Two neighboring stretches of helix on a tetratricopeptide repeat protein from Bacteroidota posed a mixed chemical problem. Their surface placed greasy phenylalanines and leucines among many acidic side chains and a few basic ones, so a nanobody covering the oily patches also had to accommodate the charges around them.

Target sequence: MGTKIQEYMASFDLSRAFRQFQKAEKAFNNDQTDSAVNHLEKGLNLVAKSIDHISNAVDDAFENAAGKFEKGNEELQKSIDAFADGNDESAERHYEKALDLFDEALELVE

Starting nanobody: QVQLVESGGGLVQAGGSLRLSCAASRRLPIYATVAWFRQAPGKEREFVAKIFWIDGDTTYGDSVKGRFTISRDNAEYLVYLQMDSLKPEDTAVYYCAAIERFANSNSAEEYKYWGQGTQVTVSS

Folding the sequences together gives this model.
């Protein structure tokens, strides 16, 4: 089973993760903060699953991408914590940072 | 800063087809949204279609659903609008718009980057 299957499985989890981020943004814009946080947590868990699939790959590019996904999840957790504390400005900043790190990781393996 | 350039506009007979292209000046991030809007003389800018870069999911305005198709080419950073079964009411300047975010509405105010527009004229 080659690295392409590992990449494919990671891609499925990431598509699901980004769908959760879309739902989180929609919920936040509708003043549904609890729903938004729930979607962010689901997205975080899906990214973590993708890191597991990427870590099983033997390609150095995927290893570097796993590191960026991990840093992105750290920022996403800070975003979740800031939303729970009512600090929306900090939460948005950390969320944007997380998205940028996820995109950088994807660019490495595209 | 993303620059967007539309092309493919022109004059076409009712019932005909046109394909518009929108070229982005660089790679769009996976969370980007690209849309087409149009503006007829004396009217407000109208949402036509949008596409999410991540999975190619699409949304269409009611007036064009079933006749227009938005699509993308990741390798060339291009977005297309295939316009079939054109009507005189489709006459407008067509604008490509983008935001480096998931767009959650069909409102023009949500989009940061805009092209200069390309004229489409449908004669009866």
């Amino acid at each position: 089973m080659g690295t392409k299957i590992q990449e494919y499985m990671a891609s499925f989890d990431l598509s699901r993760a980004f769908r959760q981020f879309q739902k989180a943004e929609k919920a936040f814009n509708n003043d549904q903060t609890d729903s938004a946080v729930n979607h962010l947590e689901k997205g975080l868990n899906l990214v973590a699953k993708s890191i597991d699939h990427i870590s099983n790959a033997v390609d150095d590019a995927f290893e570097n991408a796993a590191g960026k996904f991990e840093k992105g999840n750290e920022e996403l957790q800070k975003s979740i914590d800031a939303f729970a504390d009512g600090n929306d400005e900090s939460a948005e900043r950390h969320y944007e940072k997380a998205l940028d790190l996820f995109d950088e990781a994807l660019e490495l393996v595209e | 800063q993303v620059q967007l350039v539309e092309s493919g506009g022109g004059l076409v007979q009712a019932g005909g087809s046109l394909r518009l292209s929108c070229a982005a000046s660089r790679r769009l991030p996976i969370y980007a949204t690209v849309a087409w809007f149009r503006q007829a003389p004396g009217k407000e800018r109208e949402f036509v279609a949008k596409i999410f870069w991540i999975d190619g999911d699409t949304t269409y305005g009611d007036s064009v659903k079933g006749r227009f198709t938005i699509s993308r080419d990741n390798a060339e950073y291009l977005v297309y609008l295939q316009m079939d079964s054109l009507k005189p009411e489709d006459t407008a300047v067509y604008y490509c718009a983008a935001i480096e975010r998931f767009a959650n509405s069909n409102s023009a105010e949500e989009y940061k980057y805009w092209g200069q527009g390309t004229q489409v004229t449908v004669s009866s």

Every structure and binding outcome here came from a computer prediction, not an experiment. Residues are numbered sequentially along each chain, not by an antibody scheme. Mutations were always in the nanobody, and each variant was compared with the baseline, the best design up to that point.

## Variant 1: three side chains trimmed

This variant put glycine in place of Arg27 and alanine in place of both Phe52 and Arg101, one mutation in each binding loop. The starting design had no reliable docked position, so their original contacts were unknown. The variant was predicted to bind worse, and it also lacked a dependable pose.

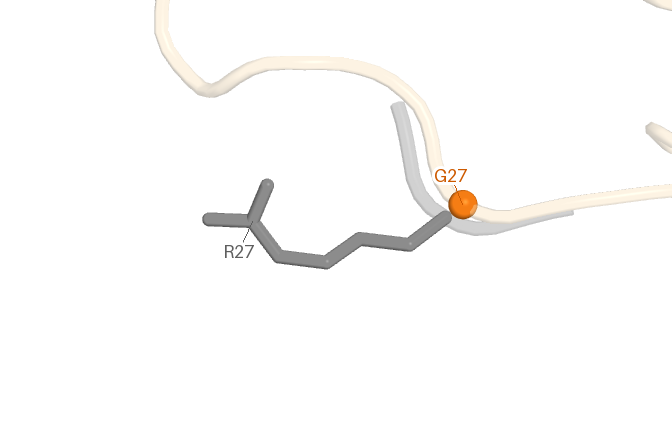
Glycine in place of Arg27, with the old binder overlaid on the new pose, old side chains gray and new ones orange; target residues would be blue, but none is close enough to draw. Only one of the repeated predictions is pictured each time, with dashes for its possible hydrogen bonds; some don't hold up in repeat predictions, and the text doesn't count them.

## Variant 2: two leucines and an arginine

Leucine went in place of Ile30 and Asn104, and arginine in place of Tyr31, none of which had known partners. Predicted affinity was lower. Placement stayed uncertain, leaving no contacts to explain why.

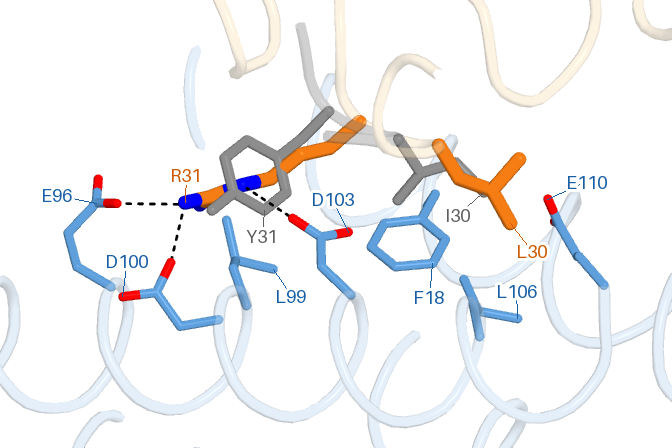
Arginine at 31 and leucine at 30, with target residues including Phe18, Leu99, Asp100 and Asp103.

## Variant 3: histidine at 31

The sole mutation was histidine in place of Tyr31, in the first loop, CDR1. It scored below the starting design, and the smaller ring brought no clearer picture of docking.

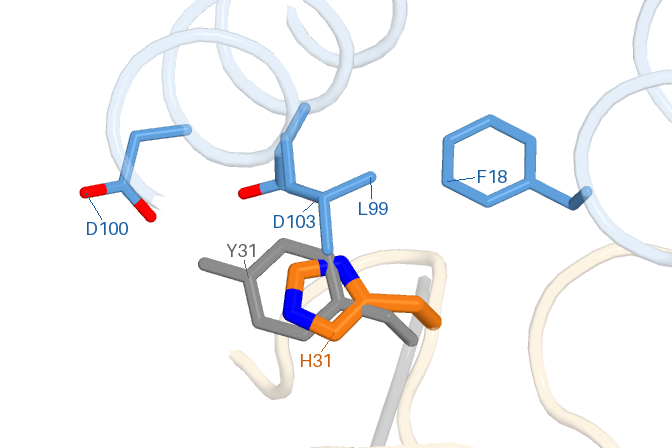
Histidine in place of Tyr31, with target Phe18, Leu99, Asp100 and Asp103.

## Variant 4: positions 29, 31 and 101

Next came valine in place of Pro29, serine in place of Tyr31 and tyrosine in place of Arg101. The set was predicted to destabilize the complex, whose geometry remained unresolved.

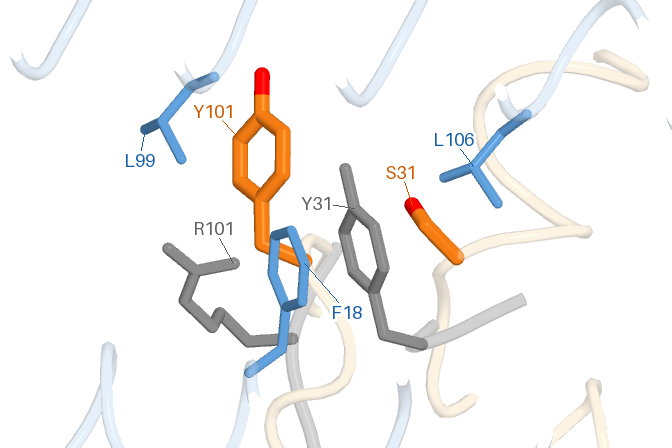
Tyrosine at 101 and serine at 31, with target Phe18, Leu99 and Leu106 and the old binder overlaid on the new pose.

## Variant 5: two phenylalanines and an arginine

This variant had valine in place of Phe52, histidine in place of Arg101 and leucine in place of the nanobody's Phe102. It was predicted to bind worse, again without a trustworthy pose to suggest a cause.

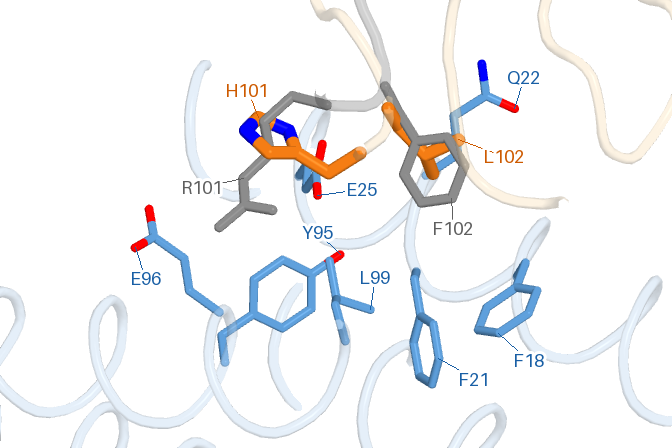
Leucine at 102 and histidine at 101, with target residues including Phe21, Gln22, Glu25 and Glu96.

## Variant 6: three hydrophobic swaps

Still working from the start, this variant put phenylalanine in place of Ile30, valine in place of Ile54 and tryptophan in place of Phe102. Predicted affinity was higher, and it became the baseline.

A well-defined pose emerged. Phe30 lay against the target's Phe18, Leu99, Phe102, Asp103 and Leu106, and its backbone hydrogen-bonded to Asp103. Val54 touched target Phe18, while Trp102 covered target Phe21, Gln22 and Glu25. The larger aromatics plausibly buried more oily surface, though no mutation could be credited alone.

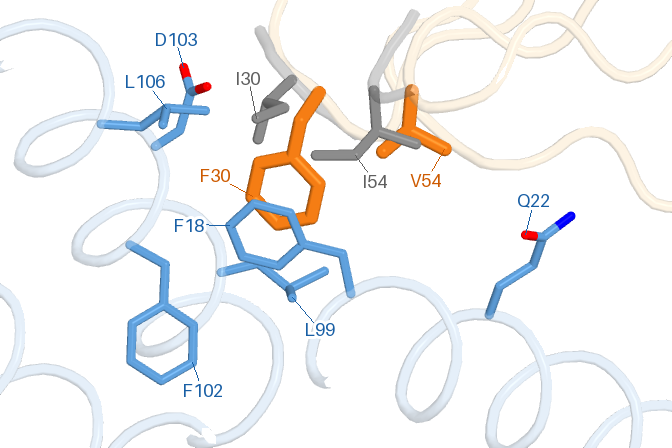
Phenylalanine at 30 and valine at 54, with target residues including Phe18, Leu99, Phe102 and Leu106.

## Variant 7: leucine at 99

Leucine went in place of the nanobody's Ile99, a CDR3 residue with no consistent target contact. The variant scored above the baseline and replaced it. The leucine made no lasting contact either, so the interface did not explain the gain.

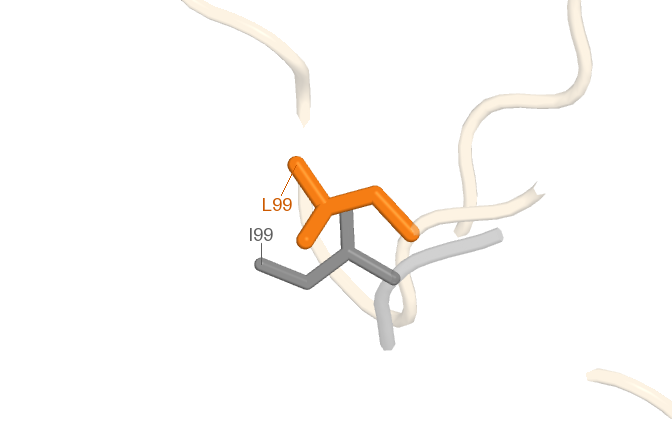
Leucine in place of Ile99, with no target residue close enough to draw.

## Variant 8: glycine at 53

This mutation put glycine in place of Trp53, in CDR2, which likewise had no regular partner on the target. It was predicted to bind far worse, and the defined pose disappeared. In this background, the tryptophan may have supported the loops' shape.

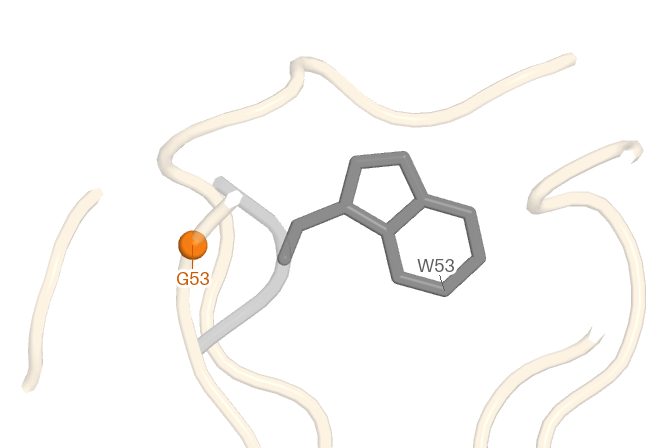
Glycine in place of Trp53, overlaid on the earlier pose, with no target residue near enough to draw.

## Variant 9: aspartate at 30

Aspartate went in place of Phe30, whose ring sat among the target's phenylalanines and leucines. Predicted affinity was much lower, and docking became uncertain. A small charged group probably could not cover that patch, and it risked repulsion from target Asp103.

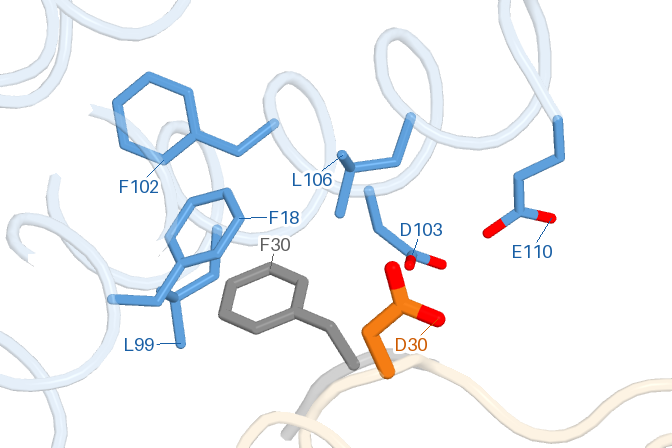
Aspartate in place of Phe30, overlaid on the earlier pose, with target residues including Phe18, Leu99, Asp103 and Leu106.

## Variant 10: positions 30, 52 and 101

This variant put threonine in place of Phe30, histidine in place of Phe52 and tyrosine in place of Arg101. Besides Phe30's packing, Phe52 had rested on target Gln22, and Arg101 had formed salt bridges with target Glu25 and Glu96. The variant scored far below the baseline and had no reliable pose. Losing a hydrophobic anchor and a positive charge together was the likely cause.

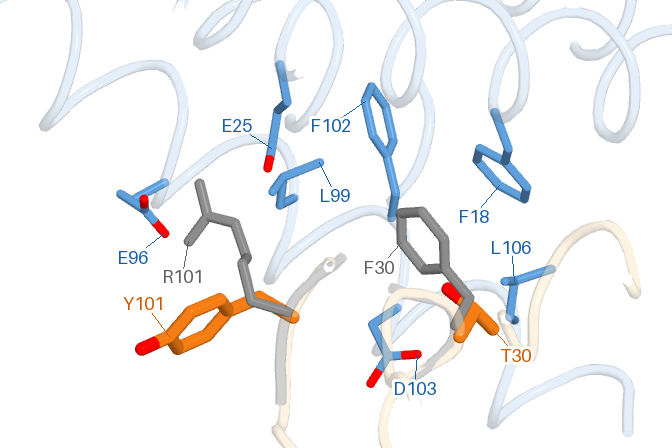
Threonine at 30 and tyrosine at 101, overlaid on the earlier pose, with target residues including Phe18, Glu25, Glu96 and Leu99.

## Variant 11: positions 31, 54 and 102

Histidine went in place of Tyr31, isoleucine in place of Val54 and phenylalanine in place of Trp102. Tyr31 had touched target Leu99 and hydrogen-bonded to target Asp100, while the other two met Phe18 and the stretch from Phe21 to Glu25, respectively.

The combination was predicted to destabilize the complex. Ile54 still reached Phe18, but His31 kept only Leu99, and the smaller ring at 102 lost Phe21. Those losses may have outweighed a new salt bridge from Arg101 to target Glu92.

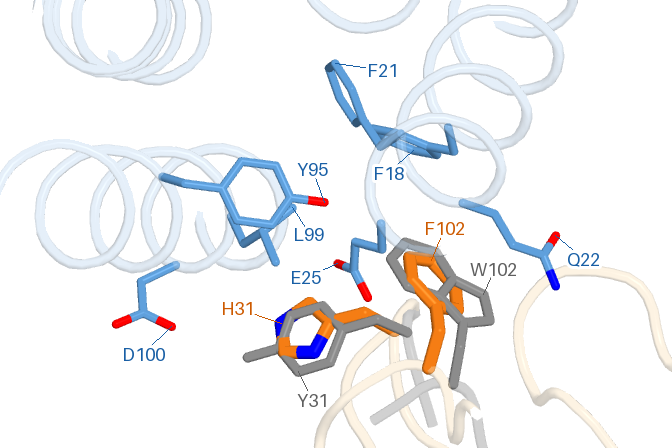
Phenylalanine at 102 and histidine at 31, with target residues including Phe21, Gln22, Leu99 and Asp100.

## Variant 12: positions 29, 55 and 101

Here histidine stood in place of Pro29, and asparagine in place of both Asp55 and Arg101. Pro29 had grazed target Asp103, Asp55 had paired with target Arg19, and Arg101 with Glu25 and Glu96. Predicted affinity was far lower, with no settled pose. Neutral asparagines cannot form salt bridges, which probably mattered, although the proline change could also have contributed.

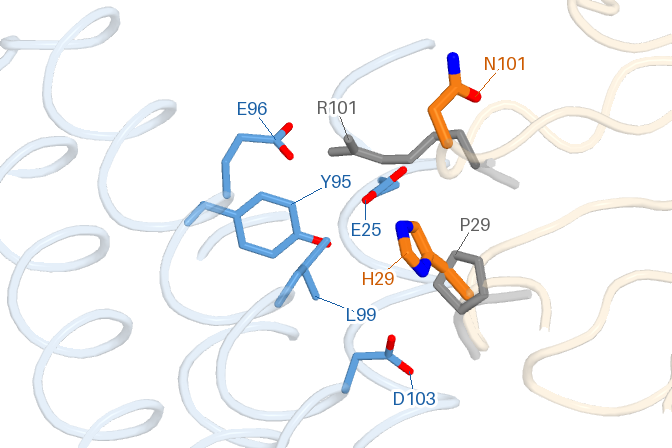
Asparagine at 101 and histidine at 29, overlaid on the earlier pose, with target residues including Glu25, Glu96 and Asp103.

## Variant 13: aspartate at 31

Aspartate went in place of Tyr31, the partner of target Leu99 and Asp100. The variant was predicted to bind much worse. Asp31 only brushed Leu99 and lost the hydrogen bond, and its negative charge likely clashed with the nearby target aspartates.

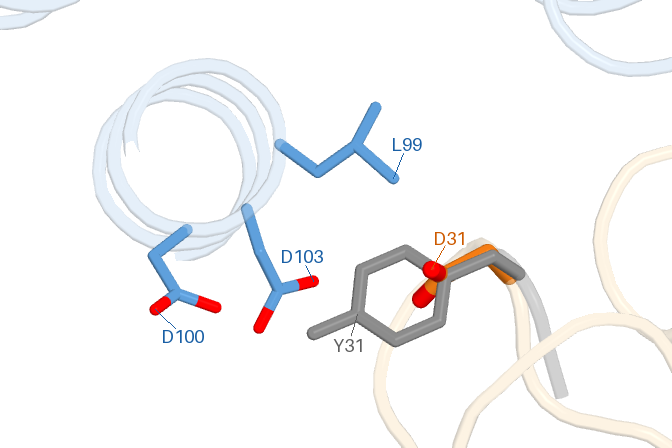
Aspartate in place of Tyr31, with target Leu99, Asp100 and Asp103.

## Variant 14: glutamate at 52

This variant put glutamate in place of Phe52, which leaned on target Gln22. The mutation was predicted to stabilize the complex and was carried forward. Glu52 hydrogen-bonded to Gln22, and an acid probably suited this polar region, flanked by the target's Arg19 and Lys26.

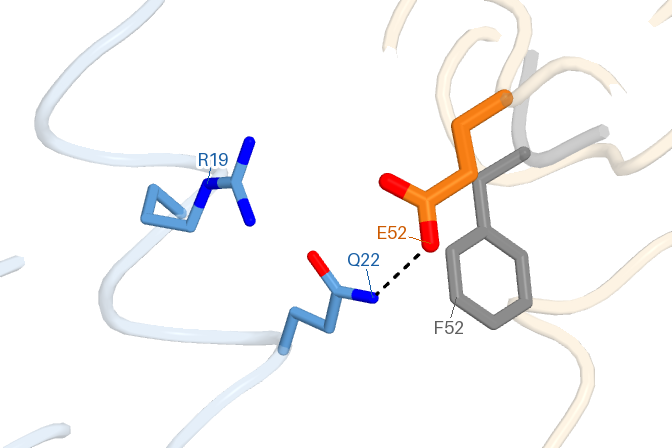
Glutamate in place of Phe52, with target Arg19 and Gln22.

## Variant 15: a glutamine and two glycines

Glutamine went in place of Tyr31, and glycine in place of both Trp53 and Asn104. In this baseline Tyr31 only packed against target Leu99, Trp53 had no stable contact, and Asn104 skimmed target Asn29. The variant scored above the baseline and took over.

Gln31 kept Leu99 and hydrogen-bonded to target Asp100, while the glycines lightly touched Gln22 and Asn29. CDR1 also rearranged: Arg27 traded target Glu110 for Glu107, Pro29 settled on Asp103, and Phe30 left target Phe18 and Phe102 while gaining Glu110. Glycine at 53 had been very costly alone, so its effect apparently depended on the surrounding sequence.

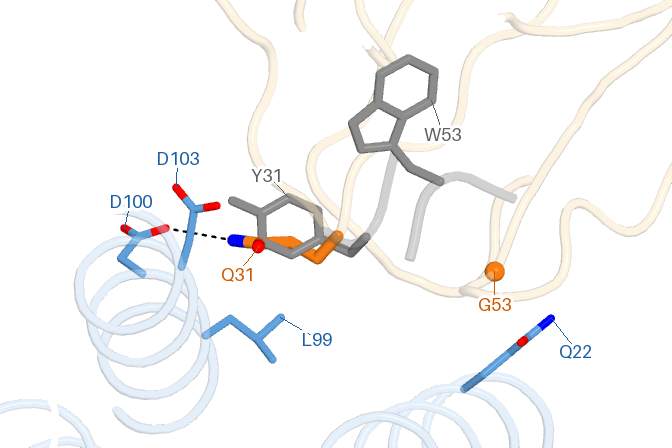
Glutamine at 31 and glycine at 53, with target Gln22, Leu99, Asp100 and Asp103.

## Variant 16: positions 31, 53 and 103

This variant had arginine in place of Gln31, leucine in place of Gly53 and serine in place of Ala103. Gln31 had engaged target Leu99 and Asp100, and Gly53 had grazed Gln22. Ala103 had packed against target Lys26, with a backbone hydrogen bond to Glu25.

Predicted affinity was far lower, and the pose shifted. Arg31 kept Leu99 and formed salt bridges with Glu25 and Glu96, but lost Asp100, and neither Leu53 nor Ser103 held a contact. The new charge pairs apparently could not make up for the disturbed fit.

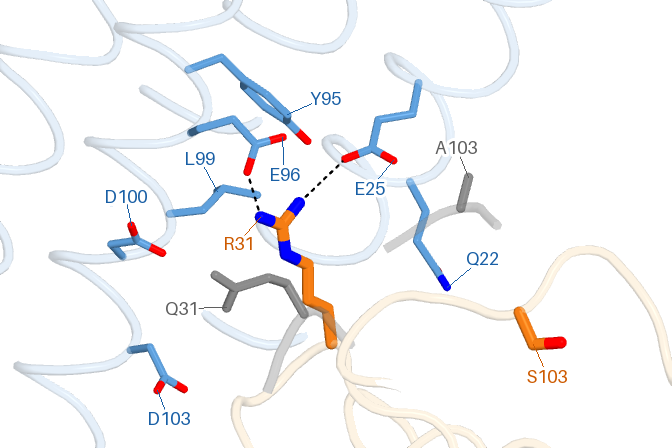
Arginine at 31 and serine at 103, with target residues including Glu25, Glu96, Leu99 and Asp100.

## Variant 17: isoleucine at 102

Isoleucine went in place of Trp102, which now covered target Phe18, Phe21, Gln22 and Glu25, with a backbone hydrogen bond to Glu25. The variant scored far below the baseline.

Ile102 retained most of these contacts and added Leu99, but lost Phe18. Elsewhere, Arg27 regained Glu110, while Phe30 and Asp57 lost their hydrogen bonds and Val54 slipped off target Arg19. The broad ring probably helped seat the neighboring loops too.

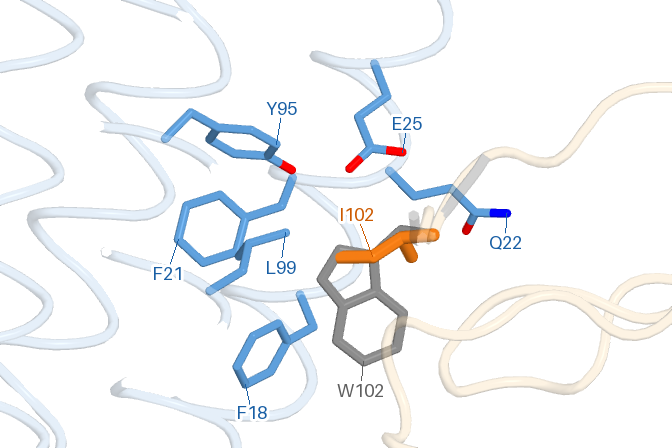
Isoleucine in place of Trp102, with target residues including Phe18, Phe21, Gln22 and Glu25.

## Variant 18: three charged positions

This variant put phenylalanine in place of Arg27, glutamate in place of Asp55 and proline in place of Asp57. Arg27 had formed salt bridges with target Asp103 and Glu107, Asp55 had paired with Arg19, and Asp57 had hydrogen-bonded to Gln22. It was predicted to bind far worse, with no dependable pose. Lost polar contacts or a proline-distorted CDR2 could have been responsible.

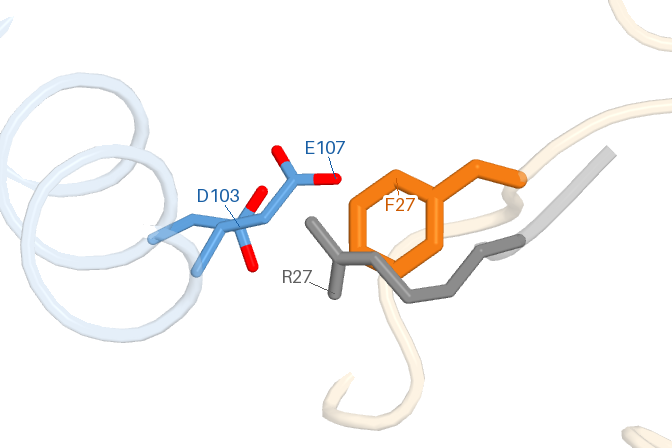
Phenylalanine in place of Arg27, overlaid on the earlier pose, with target Asp103 and Glu107.

## What the predictions favored

The best design was variant 15, which was predicted to bind far better than the start and had a confidently modelled interface. It carried Phe30, Gln31, Glu52, Gly53, Val54, Leu99, Trp102 and Gly104.

Final nanobody: QVQLVESGGGLVQAGGSLRLSCAASRRLPFQATVAWFRQAPGKEREFVAKIEGVDGDTTYGDSVKGRFTISRDNAEYLVYLQMDSLKPEDTAVYYCAALERWAGSNSAEEYKYWGQGTQVTVSS

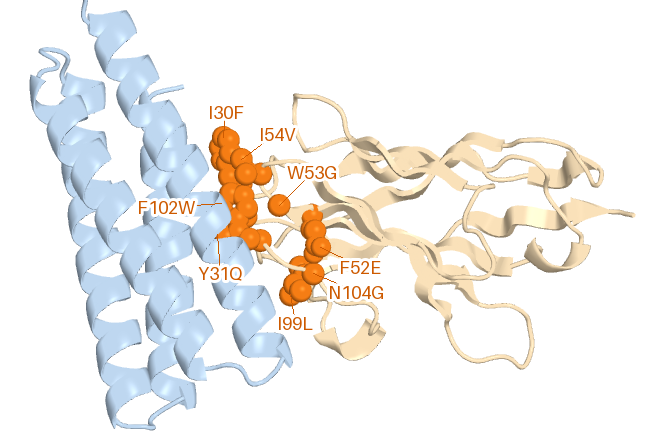
The whole final complex, with the target pale blue, the nanobody pale orange and side chains that differ from the start as orange spheres.

The predictions favored two aromatic anchors: phenylalanine at 30, finally resting on target Leu106 and Glu110, and tryptophan at 102, across target Phe18, Phe21, Gln22 and Glu25. Beside them, a neutral glutamine at 31 reached target Leu99 and Asp100, and a small alanine at 103 fitted against Glu25 and Lys26.

Around these, the favored charges complemented the target's. Arg27 faced target Asp103 and Glu107, and Arg101 faced Glu92 and Glu96. In CDR2, Glu52 paired with target Lys26, Asp55 with Arg19, and Asp57 hydrogen-bonded to Gln22. One possible repulsion remained untested, between the nanobody's Glu100 and the target's Asp100.

The predictions disfavored aspartate at 30 or 31, a smaller side chain at 102, and combinations that removed Arg27 or Arg101. Residues with little target contact also mattered: leucine was preferred to isoleucine at 99, and glycine at 53 was favored only in company with other mutations.